The target is a response regulator receiver domain-containing protein from Oxalobacteraceae.

Target sequence: MSPAHHTRVLIVDDNRDAADLLSELLIINGYTTRTAYDGFMALDAAMSFEPEIVILDLGMPKYSGNEVAPMLRQVKKLENAYIIALTAWGDAESRALTSRTGFDLHLTKSVTMQELLGAVKAGRMRSATL

Starting binder sequence: SPEEAKFARQTKNLELTARFLSDMHEDAASALEKGEVKTEKGKRLHRKLIKMIEEFLAKYEEFKRQGMVNPALLEEILDAYEDILMFFPEVRAN

This is the structural model for those sequences.
């Protein structure tokens, strides 16, 4: 069956409906998922779930995605997770910031479902070679 | 080199890590002060968390005093951070 079988994806977004919908999409595509709706939940979930891929919204209230990503990188067992920013913010300033704060990829929420799945697949491939 | 870049990144992010743990410390101390922790077990867990965070912060201060160049001390600091994150769910549950 799908090579995505058993790949662990953590989805972090304070918009619960958005996080849950993306989770369902990824489950249908063979991924194992966990959701978190704020930065505290994200770190807690990451410690127990040990995600290979993290999809992280930037626009969360304390703590923002640009704060959560470096905090995840500071945990040794999570340092190699593939971290995707998925955000409404697509301007050059936002992209420059995510490139400096521990993200592997920056996507805007306007991306197609196919583009999002392709990005997650690329993260799975990167994780498999580590 | 990759190792030098990793050390620099981890060092740069310690202030954010320390602020995150300081917020956790403040919440735990406030809960004890306000009498929100009802059981003796819960009180012991909160006090232990507070002590663990204070020890992290002391190591971070020593790292800064040494000029932020000691890799062994950085590793101890990051280990302490991970230990705190592993322990915290038990504190929250009580």
């Amino acid at each position: 069956m799908s090579p995505a079988h058993h790949t662990r994806v953590l989805i972090v977004d304070d918009n619960r409906d958005a996080a849950d919908l993306l989770s369902e999409l990824l489950i249908i595509n063979g991924y194992t998922t966990r959701t978190a709706y704020d930065g505290f939940m994200a770190l807690d979930a990451a410690m127990s779930f040990e995600p290979e891929i993290v999809i992280l919204d930037l626009g969360m209230p304390k703590y923002s995605g640009n704060e959560v990503a470096p905090m995840l990188r500071q945990v040794k067992k999570l340092e190699n997770a593939y971290i995707i920013a998925l955000t409404a913010w697509g301007d050059a300033e936002s992209r420059a910031l995510t490139s400096r704060t521990g993200f592997d990829l920056h996507l805007t929420k306007s991306v197609t479902m196919q583009e999002l799945l392709g990005a997650v697949k690329a993260g799975r491939m990167r994780s498999a070679t580590l | 080199s990759p190792e030098e870049a990793k050390f620099a990144r981890q060092t740069k992010n310690l202030e954010l890590t320390a602020r995150f743990l300081s917020d956790m410390h403040e919440d735990a101390a406030s809960a004890l002060e306000k009498g929100e922790v009802k059981t003796e077990k819960g009180k012991r867990l909160h006090r232990k968390l507070i002590k663990m965070i204070e020890e992290f912060l002391a190591k971070y201060e020593e790292f800064k005093r040494q000029g932020m160049v000691n890799p062994a001390l950085l590793e101890e600091i990051l280990d302490a951070y991970e230990d705190i994150l592993m322990f915290f769910p038990e504190v929250r549950a009580n």

All structures here, and all verdicts on whether a mutation strengthens, weakens or maintains binding, are computed rather than measured.

Problem: What do L16A in helix 1 and E75Q in helix 3 do to the starting binder?

Solution: The pair is predicted to impair binding and is dropped. Binder Leu16 rests against target Glu67, Pro70 and Met71, whereas alanine only grazes Met71. Binder position 75 gives up just a faint touch with target Lys76. Lost leucine packing is the likelier cause, though this trial does not separate the mutations.

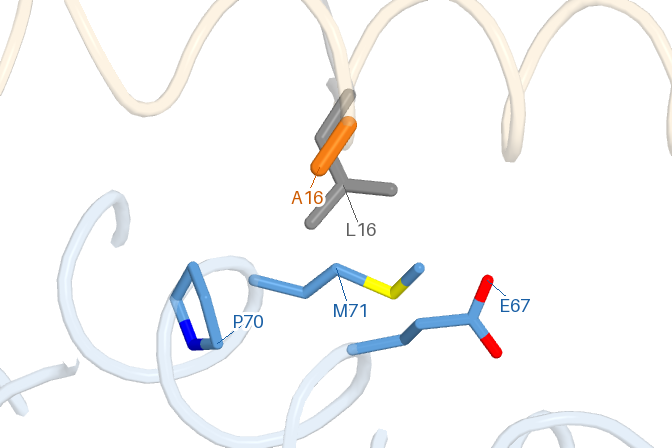
L16A is shown with the old side chain gray, the new one orange, and target Glu67, Pro70 and Met71 blue. Only one of the repeated predictions is pictured each time, with dashes for its possible hydrogen bonds; the text goes by what most predictions agree on, which may be fewer bonds.

Problem: How does the binder fare with M24Y in helix 1 and L78A in helix 3?

Solution: It scores far below the parent sequence, which stays. Tyrosine meets target Phe40 as methionine does, while position 78 trades target Gln74 for Lys76. Binder Lys6 loses its salt bridge to target Glu79, and binder Gln10 and Asn13 let go of Gln74. This edge of the interface seems to loosen, but neither mutation can be blamed alone.

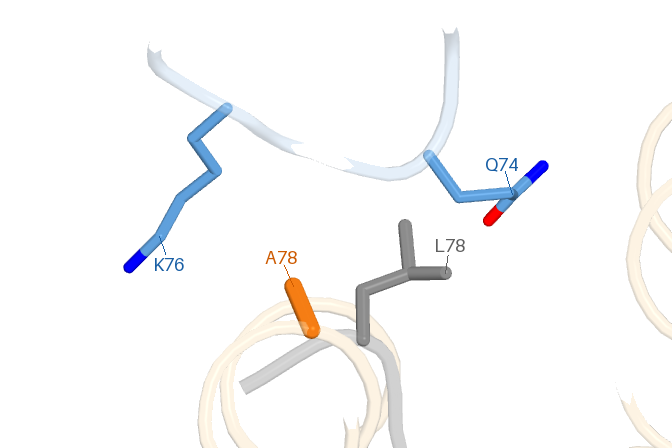
L78A is shown with target Gln74 and Lys76.

Problem: What follows from V69T, in a binder loop?

Solution: It is predicted to be beneficial and joins the parent sequence. Neither residue has a lasting contact with the target. Elsewhere, binder Asp23 gains packing against target Tyr63, but the contacts do not explain how the more polar loop residue helps.

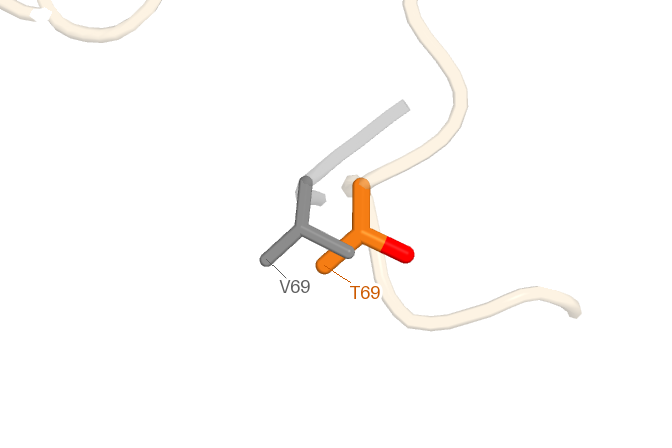
V69T is shown, with no target residue near enough to draw.

Problem: What is the effect of T17V in helix 1?

Solution: It is predicted to be neutral, and binder Thr17 stays. The similarly sized valine replaces a hydrogen bond to target Gln74 with packing on that residue, and binder Asp23 loses its packing against target Tyr63. The hydroxyl appears dispensable.

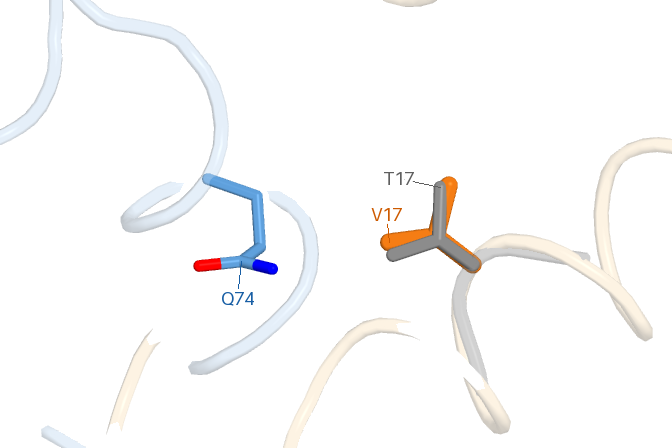
T17V is shown beside target Gln74.

Problem: What happens when helix 1 takes both L16V and F20D?

Solution: The variant is far less likely to bind, by the model, and is discarded. In the parent sequence, Leu16 covers target Glu67, Pro70 and Met71, and Phe20 nestles among target Phe40, Leu43, Tyr63 and Met71. The variant cannot be placed reliably on the target. Shortening one side chain and putting a charge in the other plausibly spoils a largely hydrophobic fit.

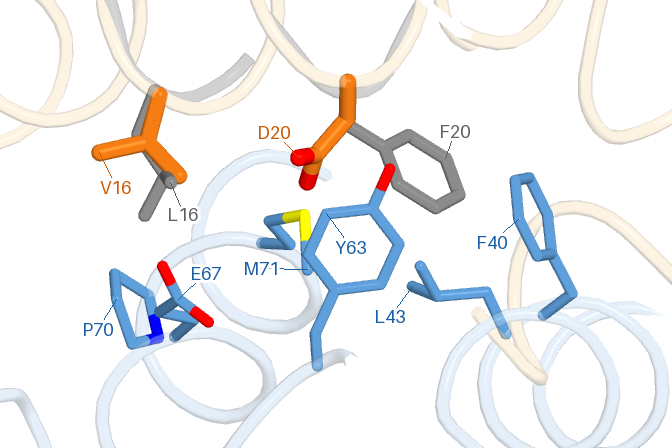
F20D and L16V are laid onto the earlier design's pose, with target Phe40, Leu43, Tyr63, Glu67, Pro70 and Met71.

Problem: How does L85Q in helix 3 compare with the parent sequence?

Solution: It is a poorer predicted binder, so leucine remains. Glutamine still reaches target Leu43 and Met47, but its polar amide probably suits these greasy side chains less well. Binder Glu82 gains a hydrogen bond to the backbone of target Lys76, while binder Asp23 loses packing with target Tyr63.

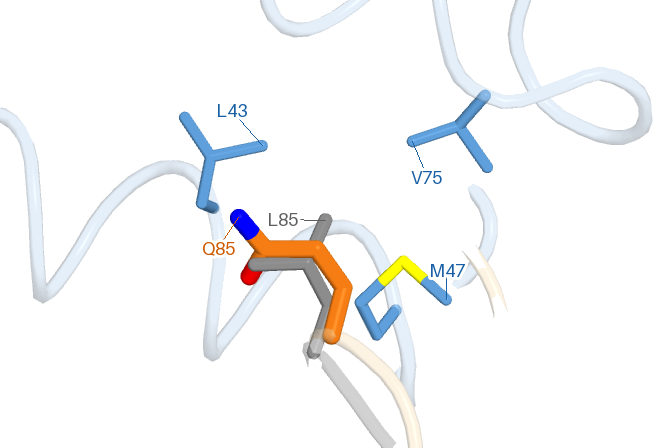
L85Q is shown with target Leu43, Met47 and Val75.

Problem: What does L16M do in helix 1?

Solution: It is predicted to be deleterious and is not kept. Methionine holds on to target Glu67 but loses Pro70 and Met71, and binder Thr17 no longer hydrogen bonds to target Gln74. Hydrophobicity alone seems insufficient here, with leucine's branched shape fitting better than a flexible chain.

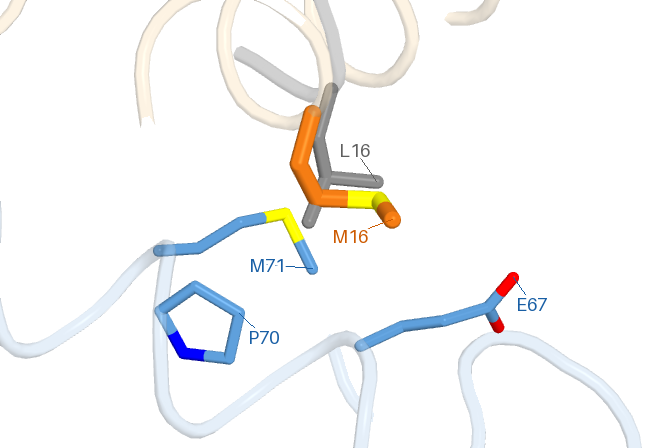
L16M is shown with target Glu67, Pro70 and Met71.

Problem: What comes of F20W, which enlarges an aromatic side chain in helix 1?

Solution: It scores far below the parent sequence, so Phe20 stays. Tryptophan retains target Phe40, Leu43, Tyr63 and Met71 and adds Gly39 and Val68. Binder Tyr81 and Glu82 also gain contacts, while the Thr17 hydrogen bond disappears. More contacts need not mean a better fit: the larger ring may crowd the site.

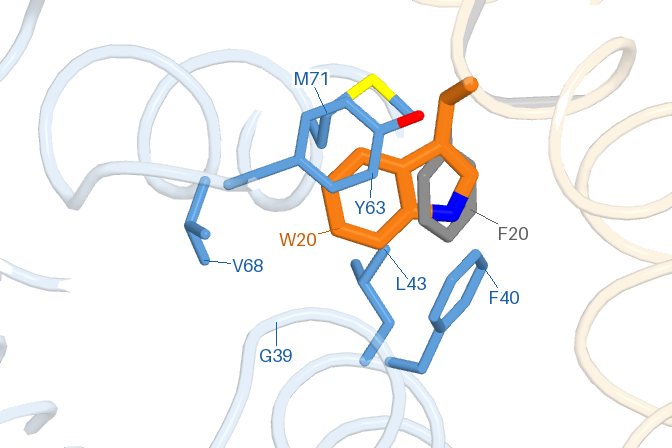
F20W is shown among target Gly39, Phe40, Leu43, Tyr63, Val68 and Met71.

Problem: How does the design respond to L16S in helix 1?

Solution: The mutation is predicted to impair binding severely and is rejected. Small, polar serine loses target Glu67 and only brushes Pro70 and Met71, and binder Thr17 again loses its hydrogen bond. Together with the methionine trial, this suggests that the position needs both the nonpolar bulk and the shape of leucine.

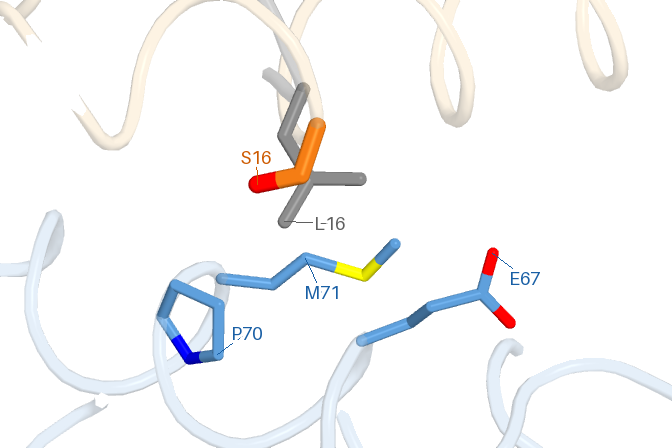
L16S is shown with target Glu67, Pro70 and Met71.

Problem: What does L85F bring to helix 3?

Solution: The variant is less likely to bind, by the model, and is set aside. The ring meets the same target residues as leucine, Leu43 and Met47. Binder Arg92 gains packing with target Asp44, but binder Leu16, Thr17 and Asp23 lose contacts with target Pro70, Gln74 and Tyr63, respectively. Extra bulk on helix 3 may disturb the seating of helix 1.

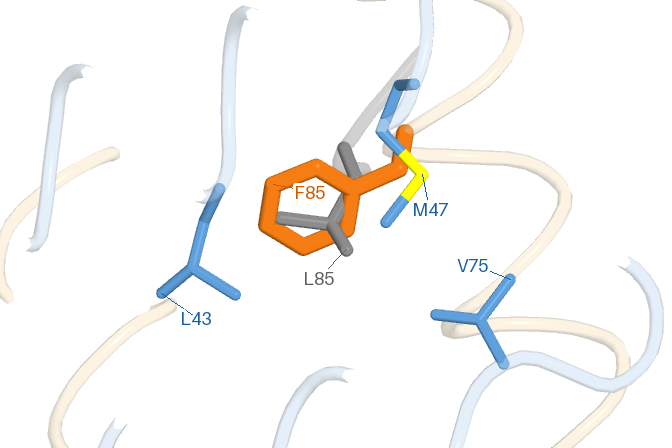
L85F is shown with target Leu43, Met47 and Val75.

Problem: What is the result of Y81Q in helix 3?

Solution: It gives a far poorer predicted binder, and the parent sequence stands. Binder Tyr81 hydrogen bonds to the backbone of target Met71 and lies against Gln74 and Val75. With glutamine, no trustworthy bound arrangement emerges. An amide can form hydrogen bonds too, but it presumably lacks the reach and broad surface of tyrosine.

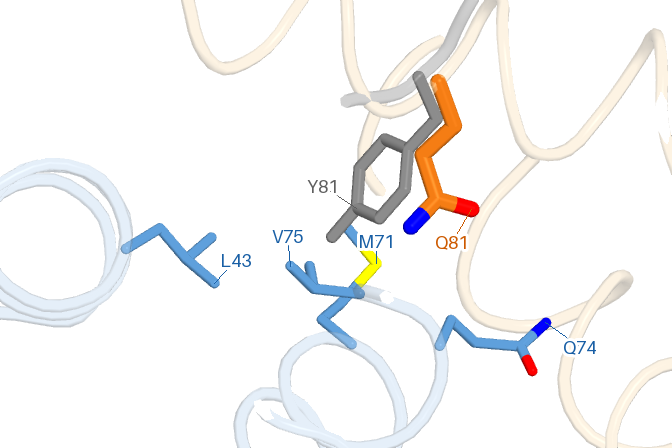
Y81Q is shown with target Leu43, Met71, Gln74 and Val75.

Problem: How do Q10R and L14D act together in helix 1?

Solution: They are predicted to be strongly deleterious and are not carried forward. In the parent sequence, Gln10 makes a backbone hydrogen bond with target Gln74, which Leu14 lightly touches. The variant's placement is too uncertain to read contacts from. Aspartate may weaken the helix, or arginine may be repelled by target Lys76, but the trial cannot tell.

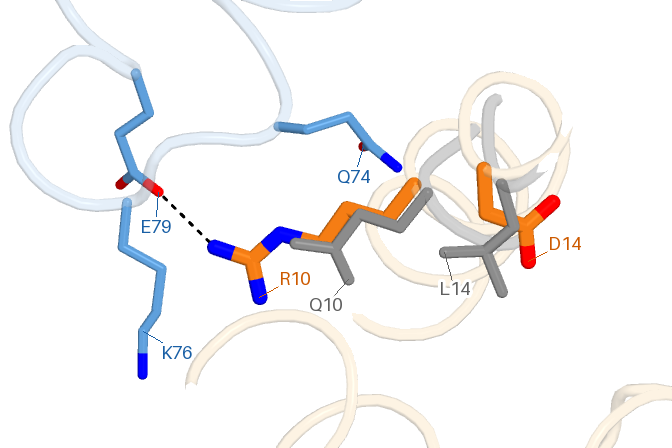
Q10R and L14D are shown with target Gln74, Lys76 and Glu79.

Problem: What happens with P89V in helix 3?

Solution: It is predicted to improve binding and enters the parent sequence. Proline sits against target Asp44, whereas valine skims Asp44, Met47 and Ser48. Binder Arg92 gains packing with Asp44, and binder Glu82 bonds to the backbone of target Lys76, although the Thr17 hydrogen bond goes. Proline cannot donate a backbone hydrogen bond, so replacing it may give a more regular helix.

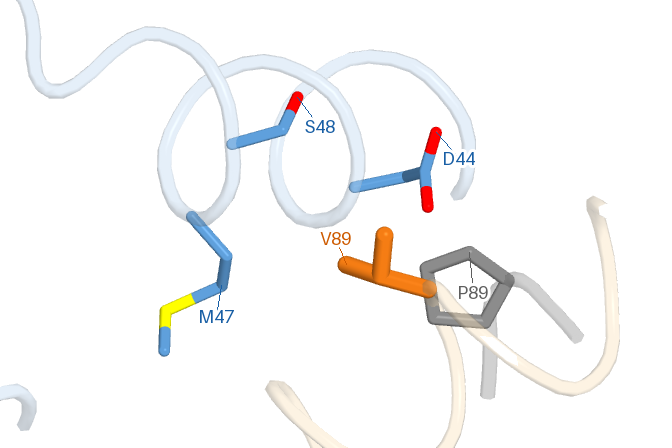
P89V is shown with target Asp44, Met47 and Ser48.

Problem: How does L14F in helix 1 fare?

Solution: It scores below the parent sequence and is dropped. Phenylalanine lies more fully against target Gln74 than leucine does, and binder Thr17 regains its hydrogen bond there, but binder Asn13 loses its packing on that residue. These exchanges do not clearly explain the decline.

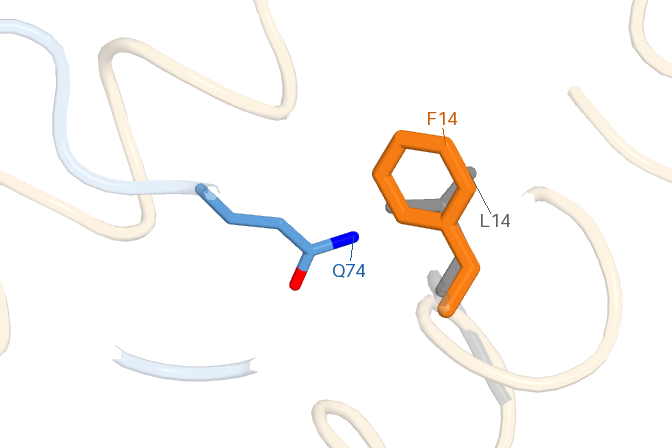
L14F is shown beside target Gln74.

Problem: What does R92K, which keeps a positive charge in helix 3, do?

Solution: It scores about level with the parent sequence, which keeps Arg92. Arginine presses against target Asp44 and forms a salt bridge with it, while lysine hardly reaches it. That salt bridge apparently adds little, at least while a positive charge remains nearby.

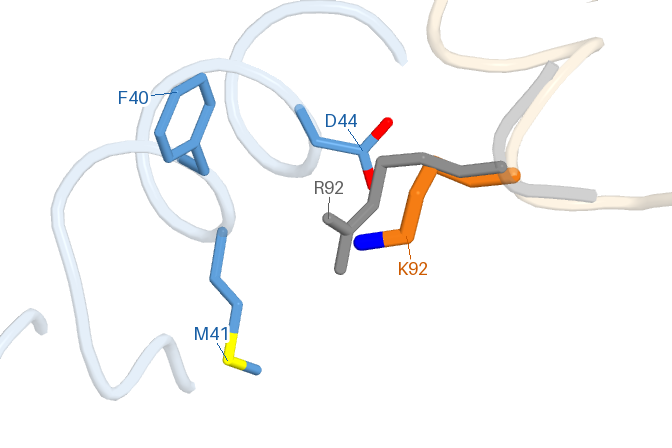
R92K is shown with target Phe40, Met41 and Asp44.

Problem: What is the joint effect of I84V and F87H in helix 3?

Solution: The variant is a better predicted binder, and both mutations are kept. Neither position steadily touches the target, before or after. Elsewhere, binder Phe20, Phe88 and Val89 gain packing with target Gly39, Asp44 and Met47, respectively, while binder Glu82 loses its hydrogen bond to target Lys76. The helices may settle differently, though neither mutation can take the credit alone.

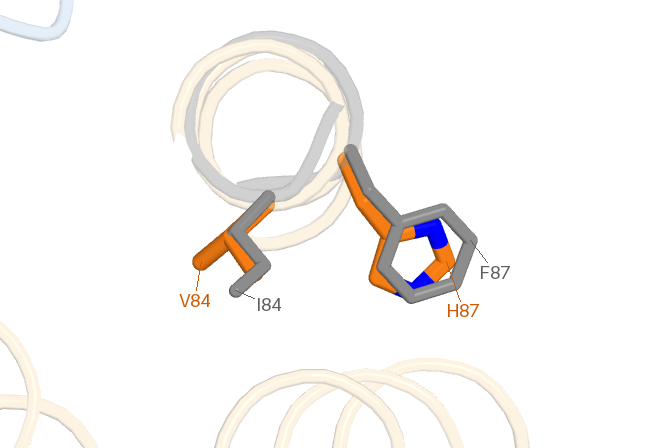
I84V and F87H are shown, with no target residue near enough to draw.

The best design overall carries V69T, I84V, F87H and P89V, and is a far better predicted binder than the start.

Final binder sequence: SPEEAKFARQTKNLELTARFLSDMHEDAASALEKGEVKTEKGKRLHRKLIKMIEEFLAKYEEFKRQGMTNPALLEEILDAYEDVLMHFVEVRAN

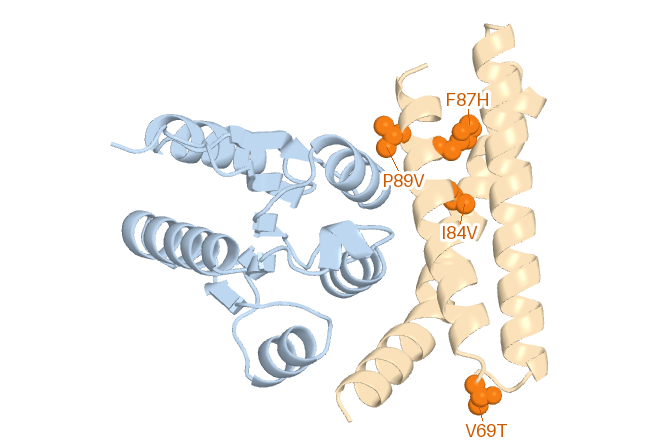
The whole final complex is shown with the target pale blue, the binder pale orange and the side chains that differ from the start as orange spheres.

For this target, the predictions favor two helices covering the hydrophobic surface formed by its Phe40, Leu43, Met47, Tyr63, Pro70, Met71 and Val75. On the binder, they favor branched leucines at 16 and 85, a phenylalanine-sized ring at 20, and a tyrosine at 81 that both packs and bonds to the target backbone. Around this center, binder Lys6 and Arg19 pair with target Glu79 and Glu67, and binder Gln10 and Asp23 hydrogen bond to target Gln74 and Tyr63, though none of these is tested alone. Binder positions 17 and 92 tolerate conservative swaps.

The predicted gains come from the margins of the interface or outside it: threonine at binder position 69, valine in place of proline at 89, and Val84 together with His87. The predictions disfavor shrinking or reshaping Leu16, enlarging positions 14, 20 or 85, and putting polar side chains such as serine or glutamine in place of the central leucines and tyrosine.